The target is a transcription elongation factor GreA/GreB C-terminal domain-containing protein from unclassified Bacteria, and the binder is a nanobody.

Target sequence: MERKFKMVDKSKVKSAFIKVLEKKREKLRKSVEKTREEAIGAPSSRQTWSDTSRYQSSRLADNIGSLLEETERILNNLRTLRLDRVGEVALGSLVKIEDRLNRDVKYYLVVSIGGGESILVNGQEITMMSVVAPLARALMGEKEGEVINLGDNSFQILEIF

Starting nanobody, the first reference, with both chains numbered sequentially from their first residue: QVQLVESGGGLVQAGGSLRLSCAASGSISDFNAVGWYRQAPGKQRELVAAIEFDDDINYADSVKGRFTLSRDNAKNTVYLQMNSLKPEDTAVYYCNVYDGKQYWGQGTQVTVSS

The two are predicted to dock like this:
């Protein structure tokens, strides 16, 4: 358990997120293409299209398209994310945080957009945390060892990588 | 959403071998991680072996050189070949995938008698 924490590599973490999101992007791209084909109305012998069915398929294609665009924005931000170590929590920091209420330890990569995605790297779960998230706003600029209060919870910054 | 079915557990003498299989309902090449954990009575569940996003295999130190993780993407199945088994390998073995969160199988018992 302790050895996993010592082997965290920010470059590997960034690469893992990019790879996971590229897979998500490809799945979304294929889904948009398939759903738009259904919305146009296949000439196939199989089905009778109704106006409602075409409208529902077109709405779904637009919604999936918006998710695809969002995923691409997140990927672009990750690819250009600088990982330089600084002495405080900042964009591009990998932070180890203890929830002092339940003693849970979590790892976050601080990003500009794309909060909520989680991955496993060397057996350690790591979550992207956008700078607009309440916890991120409380952490920005803080240093190792500091205790941060957020509502009824408090959190300690155990390490900044 | 992801369903995992383990098989291959059983009773074996020390020094023996077993091969565990885990069939997944989704494409195993799409998961961030896939592998095996184990839990002995009264102990916490621990990693045994996992294939992660970069296709590296992460083995627990206690099983390195004895256990081999492999996969068959066409069958959506991952395998754990366990050689040179020891009584301390006795545990329930759980198939695990990570895809935004962890998904677990029901577990298969491995018992190694001395």
């Amino acid at each position: 358990m302790e050895r996993k924490f010592k082997m965290v590599d920010k470059s590997k973490v960034k690469s893992a997120f990019i790879k996971v999101l590229e897979k998500k992007r490809e799945k979304l791209r294929k889904s948009v293409e398939k759903t738009r084909e259904e919305a146009i109305g296949a000439p196939s012998s199989r089905q009778t299209w109704s106006d409602t069915s075409r409208y529902q398929s077109s709405r779904l294609a637009d919604n999936i398209g918006s998710l695809l665009e969002e995923t691409e924005r997140i990927l672009n931000n990750l690819r250009t994310l600088r990982l330089d170590r600084v002495g405080e929590v900042a964009l591009g920091s990998l932070v180890k945080i203890e929830d002092r209420l339940n003693r849970d330890v979590k790892y976050y990569l601080v990003v500009s957009i794309g909060g909520g995605e989680s991955i496993l790297v060397n057996g350690q779960e790591i979550t992207m945390m956008s700078v607009v998230a309440p916890l991120a706003r409380a952490l920005m600029g803080e240093k190792e060892g500091e205790v941060i209060n957020l509502g009824d919870n408090s959190f300690q910054i155990l390490e900044i990588f | 959403q992801v369903q995992l079915v383990e098989s291959g557990g059983g009773l074996v003498q020390a020094g023996g071998s077993l091969r565990l299989s885990c069939a997944a309902s989704g494409s195993i090449s799409d998961f961030n991680a896939v592998g095996w954990y184990r839990q002995a009575p009264g102990k916490q569940r621990e990693l045994v072996a996992a294939i992660e996003f970069d296709d590296d295999i992460n083995y627990a130190d206690s099983v390195k050189g004895r256990f081999t993780l492999s996969r068959d993407n066409a069958k959506n199945t991952v395998y754990l070949q366990m050689n040179s088994l020891k009584p301390e390998d006795t545990a329930v073995y759980y198939c695990n995938v990570y895809d935004g969160k962890q998904y677990w199988g029901q577990g298969t018992q491995v018992t190694v008698s001395s």

Every structure and every outcome described here is computed by a prediction model, not measured, and real binding may differ.

## Candidate 1: D30E

The mutation D30E, in CDR1, is predicted to be neutral, so the reference stays as it is. In the reference, D30 only grazes K23 of the target. The longer E30 forms a salt bridge with the target's K27 instead. Opposite charges suit each other here, but one salt bridge at the edge of the interface probably adds little. The lysine side chains are likely well exposed to water, which weakens such attractions.

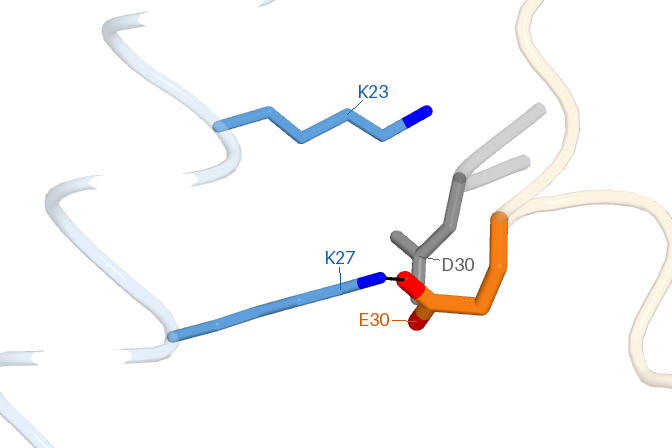
D30E in close-up, with the old side chain in gray, the new one in orange, and target residues K23 and K27 in blue. Here and below, any dashes link polar atoms that lie close in one sampled model; the discussion ignores those that don't recur across predictions.

## Candidate 2: D30Q + F53K + Y98W

This candidate combines D30Q in CDR1, F53K in CDR2 and Y98W in CDR3, and it underperforms the reference in silico. In the reference, F53 rests against K12, A16 and K19 on a target helix, while Y98 covers S118, I119, L120 and E125 and hydrogen-bonds to E125. D30 has only its slight touch on K23. The model does not place the new candidate reliably, so its contacts cannot be read. One likely problem is charge: K53 would bring a positive side chain close to the target's K12 and K19. The three mutations came together, so their separate effects remain unknown.

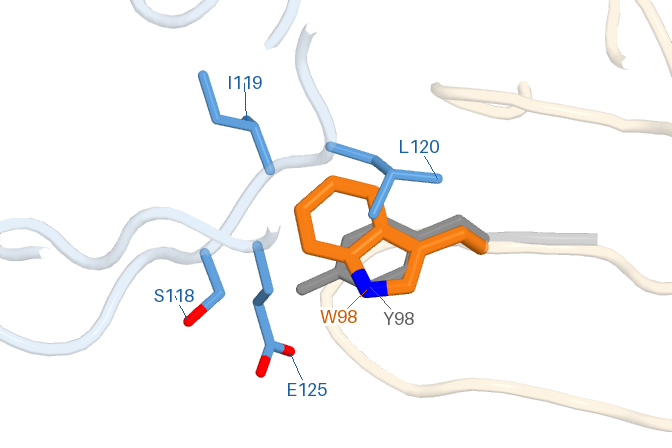
Y98W laid onto the earlier design's pose, with target residues S118, I119, L120 and E125.

## Candidate 3: E52K + Y98H

With E52K in CDR2 and Y98H in CDR3, predicted binding is weaker than the reference. E52 lies against the target's V121, and its side chain hydrogen-bonds to the backbone of N122 and G123. Y98 makes the broad contact with S118, I119, L120 and E125 described above. Again the modelled placement is too uncertain to show what replaces these contacts. K52 carries the opposite charge to E52, so it probably cannot stand in for it like for like. H98 also offers a smaller surface than Y98, and the candidate cannot tell us which change matters more.

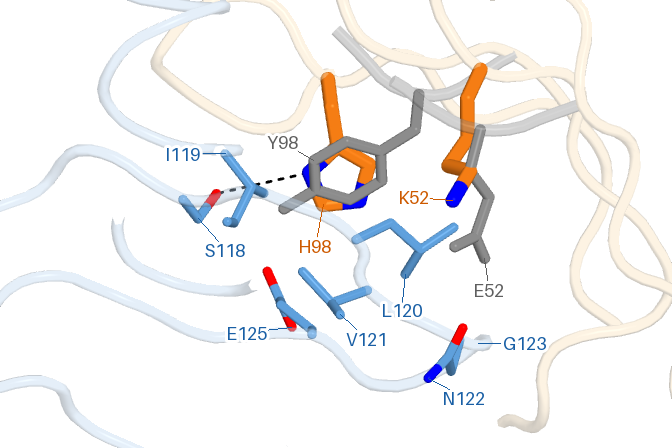
E52K and Y98H in close-up, with target residues S118, I119, L120, V121, N122, G123 and E125.

## Candidate 4: S29G + D30N + D56N

This candidate carries S29G and D30N in CDR1 and D56N in CDR2, and together they are predicted to be deleterious. In the reference, the backbone of S29 hydrogen-bonds to the target's K23, D30 lightly meets the same lysine, and D56 sits at the margin of K12. The model is unsure where this candidate docks. Two negative charges near target lysines are gone, which may contribute. Both aspartates had only marginal contacts, however, so the contacts do not fully explain the result, and no single mutation can be blamed.

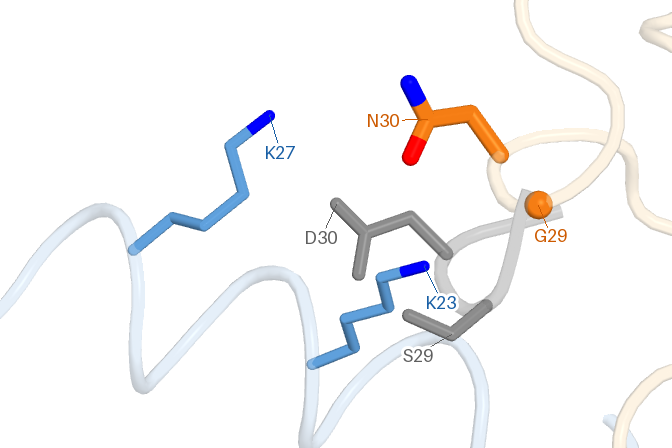
S29G and D30N in close-up, with target residues K23 and K27.

## Candidate 5: N32F

A single CDR1 mutation, N32F, makes predicted binding weaker. The side chain of N32 hydrogen-bonds to the backbone of L120, a residue in a target strand. F32 cannot make that bond with its side chain, and it is much bulkier. The model gives no dependable arrangement for the new complex. A reasonable inference is that a large aromatic ring is hard to accommodate at this position, although no predicted contact shows the clash directly.

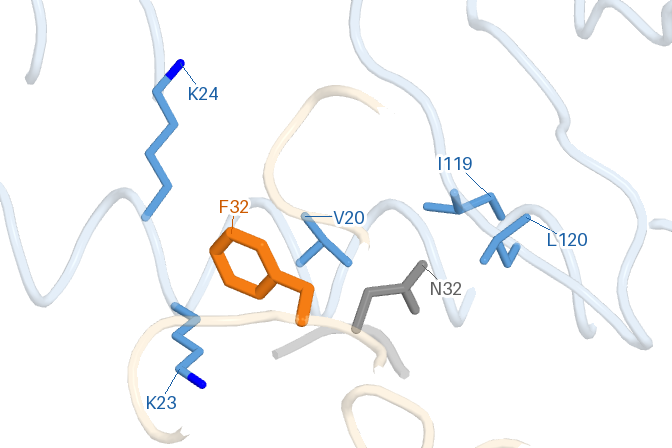
N32F in close-up, with target residues V20, K23, K24, I119 and L120.

## Candidate 6: S29I + D30S + E52T

Here S29I and D30S in CDR1 join E52T in CDR2, and the candidate underperforms the reference in silico. The reference contacts at stake are the S29 backbone hydrogen bond to K23, the light D30 touch on K23, and E52's hold on V121 and the backbone of N122 and G123. No trustworthy new contacts emerge from the model. T52 is shorter than E52 and uncharged, so it may fail to reach the same partners. That is only a suspicion, because the other two mutations changed at the same time.

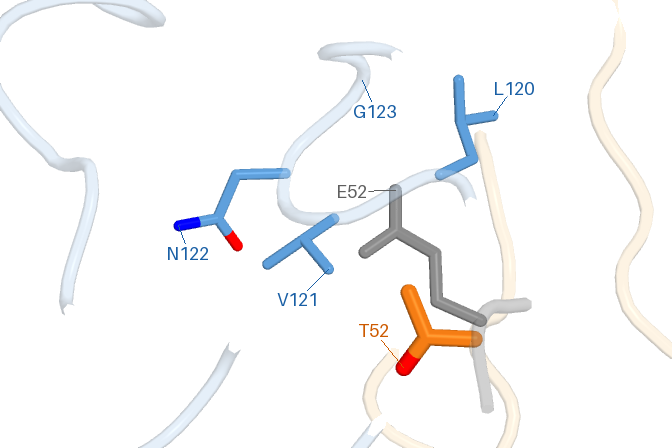
E52T laid onto the earlier design's pose, with target residues L120, V121, N122 and G123.

## Candidate 7: D30G

Replacing D30 with glycine in CDR1 is predicted to be neutral, and the reference is unchanged. D30 has only a marginal contact with the target's K23, and G30, with no side chain to offer, has no lasting contact at all. The simplest inference is that little was lost because little was there. Negative charge at position 30 does not look essential to the starting design.

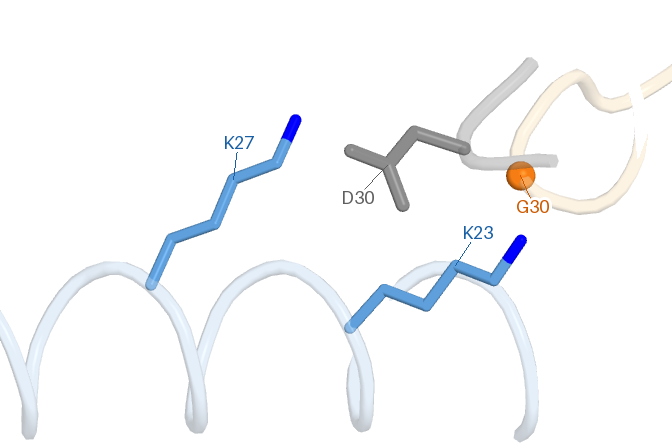
D30G in close-up, with target residues K23 and K27.

## Candidate 8: N58F

One CDR2 mutation, N58F, strongly outperforms the reference in silico and becomes the new reference. N58 only skims the target's N122 and G123, whereas F58 lies firmly against both. The large aromatic side chain probably buries more surface on this loop than asparagine can. Other contacts change too: the binder's L47 and E52 now reach L120, and the backbones of G100 and the target's S118 hydrogen-bond to each other. Y98 gives up its hydrogen bond to E125, a loss that the model evidently tolerates.

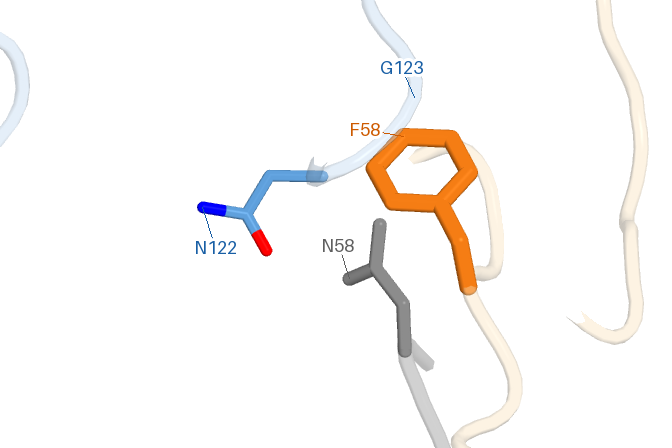
N58F in close-up, with target residues N122 and G123.

## Candidate 9: N32Q + F58D

Built on the F58 reference, this candidate pairs N32Q in CDR1 with F58D in CDR2, and its predicted binding is far weaker. Q32 keeps the reference's contact with V20, adds I119, and hydrogen-bonds to the backbone of S118 and L120. D58 leaves N122 and G123 for a salt bridge with the target's R3. The whole binder settles differently: A33 and L47 lose L120, L47 also loses G123, and Y98 regains its hydrogen bond to E125. The likely reason is that a small charged side chain cannot replace the surface covered by F58, though N32Q may share the blame.

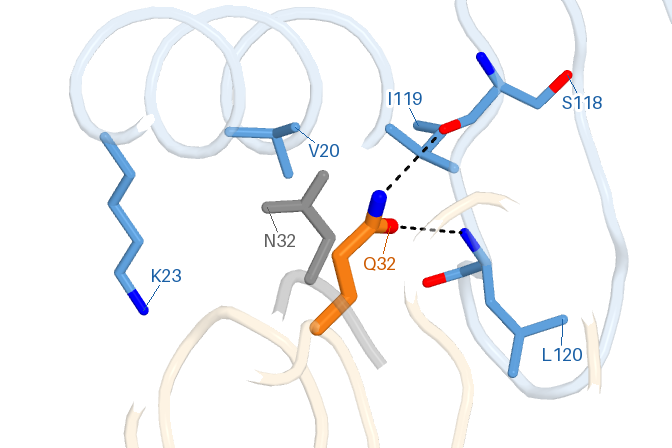
N32Q in close-up, with target residues V20, K23, S118, I119 and L120.

## Candidate 10: E52T + Q102S

E52T in CDR2 and Q102S in CDR3 are together predicted to be strongly deleterious. In the reference, E52 touches L120, V121 and N122 and hydrogen-bonds to the backbone of N122 and G123, while Q102 hydrogen-bonds to E125. Neither T52 nor S102 holds any lasting contact with the target. Both are shorter than the residues they replace, which plausibly leaves them out of reach. Nearby, A33 and L47 lose L120, and F53 trades K12 for V20 and K23. D54 gains a salt bridge with K19, but this does not rescue the candidate.

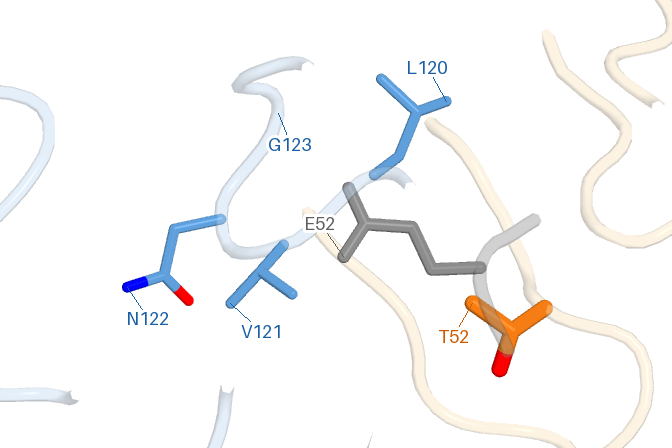
E52T in close-up, with target residues L120, V121, N122 and G123.

## Candidate 11: E52Q

E52Q tests position 52 by itself, and predicted binding is weaker than the reference. Q52 still hydrogen-bonds to the backbone of N122 and adds a bond to N122's side chain, but the bond to G123 and the close contact with L120 and V121 disappear. The binder also shifts: L47 exchanges L120 and G123 for N122, and F58 loses G123. Gains elsewhere, a D56 salt bridge with K12 and a Y98 hydrogen bond to E125, do not compensate. Glutamine is nearly the same size as glutamate, so the negative charge itself probably matters here.

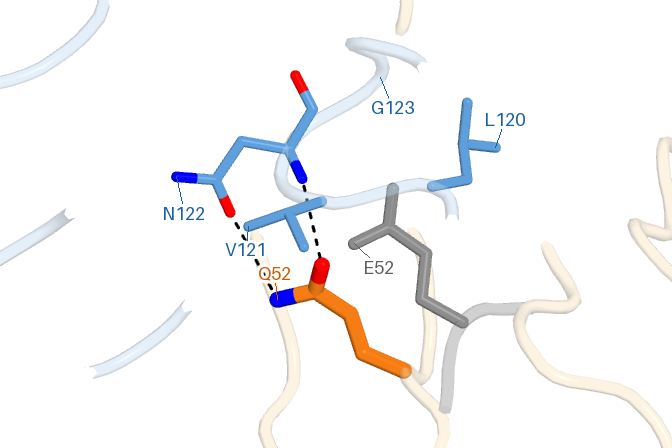
E52Q in close-up, with target residues L120, V121, N122 and G123.

## Candidate 12: D54G + Y98S

With D54G in CDR2 and Y98S in CDR3, the candidate falls far below the reference in silico. D54 makes a salt bridge with the target's K12, and Y98 covers S118, I119, L120 and E125. G54 and S98 make no lasting contact. F53 also loses K12 and A16, and G100 loses its backbone bond with S118. In partial exchange, D56 pairs with K12 and the S29 backbone bonds to K23. Losing a charged partner and a large aromatic surface together is a plausible cause, but the two cannot be weighed separately.

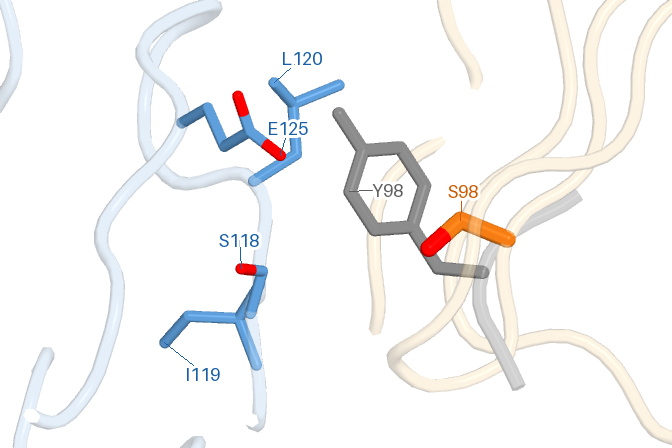
Y98S in close-up, with target residues S118, I119, L120 and E125.

## Candidate 13: D30E + K101R

D30E in CDR1 and K101R in CDR3 together outperform the reference in silico, so both are carried forward alongside N58F. The contacts at the mutated positions do not explain why. E30 meets only K23, and lightly, where D30 skimmed K23 and K27; position 101 has no lasting target contact before or after. The visible gains are elsewhere: N32 reaches I119 and hydrogen-bonds to the backbone of L120, and F53 reaches S15, while E52 loses its contact with N122. D30E was neutral in the starting design, but that does not isolate K101R as the cause here.

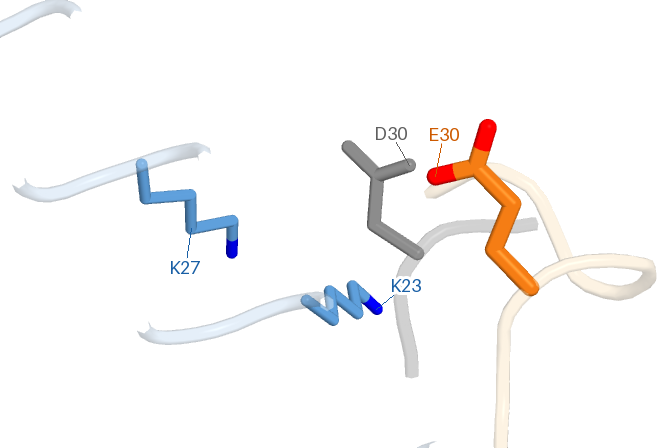
D30E in close-up, with target residues K23 and K27.

## Candidate 14: A33T + Q102R

A33T in CDR1 and Q102R in CDR3 give weaker predicted binding, and the reference is kept. T33 rests against L120 just as A33 did. R102 replaces Q102's hydrogen bond to E125 with a salt bridge, which looks favorable on charge alone. Meanwhile N32 gives up I119 and the backbone of L120 for a hydrogen bond to K23, and F53 loses S15. E52 regains N122, and Y98 bonds to the backbone of S118. Perhaps the new charge pair disturbs its surroundings more than it helps, but the contacts leave this open.

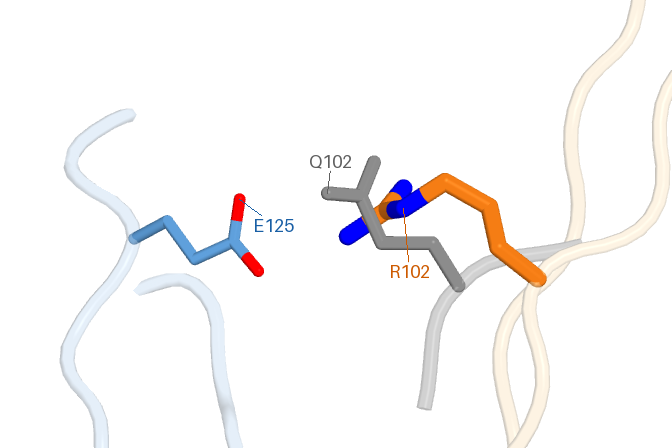
Q102R in close-up, with target residue E125.

## Candidate 15: N32L + A33T + Y98M

This candidate joins N32L and A33T in CDR1 with Y98M in CDR3, and it outperforms the reference in silico, so all three mutations are carried forward. L32 gives up N32's bond to the L120 backbone and its contact with I119, and lies instead against K19, V20 and K23. T33 stays on L120. M98 keeps I119 and L120 but leaves S118 and E125. Around them, E30 forms a salt bridge with K27, D99 moves its salt bridge from K23 to K27, and E52 regains N122. Greasy side chains at 32 and 98 probably suit V20, I119 and L120, though the three mutations cannot be credited separately.

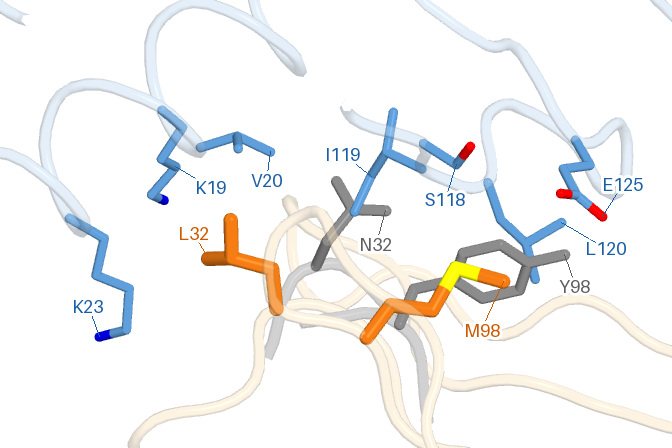
N32L and Y98M in close-up, with target residues K19, V20, K23, S118, I119, L120 and E125.

## The best design

Candidate 15 is the best design overall, with predicted binding far stronger than that of the starting nanobody. It carries D30E, N32L, A33T, N58F, Y98M and K101R.

Final nanobody sequence: QVQLVESGGGLVQAGGSLRLSCAASGSISEFLTVGWYRQAPGKQRELVAAIEFDDDIFYADSVKGRFTLSRDNAKNTVYLQMNSLKPEDTAVYYCNVMDGRQYWGQGTQVTVSS

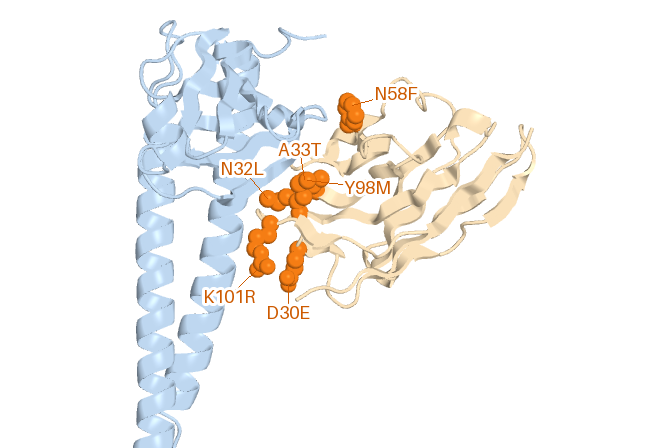
The whole final complex, with the target in pale blue, the binder in pale orange, and the side chains that differ from the start as orange spheres.

## What this target wants from a binder

The predictions favor a binder that covers the strand and loop from S118 to G123 while placing acidic side chains near the lysines of the neighboring helix.

Position 58 gives the clearest lesson. A large aromatic side chain against N122 and G123 is strongly favored over asparagine, and the one candidate that replaced it with aspartate fell far behind, though N32Q was also present. Position 52 favors glutamate: glutamine alone is worse, and every candidate with lysine or threonine there also loses ground.

Position 98 seems to need a sizeable side chain that can cover I119 and L120. Tyrosine serves, and methionine appears in the best design, while tryptophan, histidine and serine appear only in weaker candidates, always with other mutations. At position 32, leucine appears in the best design, whereas phenylalanine alone is worse, so a greasy side chain of moderate size looks like the safer choice.

Toward the helix, F53 and D54 are worth keeping. F53 lies along the helix and D54 pairs with K12; lysine at 53 and glycine at 54 appear only in losing combinations. Position 30 is more forgiving, since glutamate and glycine were each neutral alone in the starting design. Glutamate there is still reasonable, as it can pair with K27 in the final model.

Q102, which bonds to E125, is best left alone on present evidence: serine and arginine both came with losses, although neither was tested by itself. Threonine at 33 appears in both a weaker and a stronger candidate, so it is probably not decisive.

The main things to avoid are positive charge facing the helix lysines, loss of the acidic group at 52, and small or charged replacements for the aromatic at 58. A new salt bridge is not enough by itself: those formed by D58 and R102 both came in candidates with weaker predicted binding.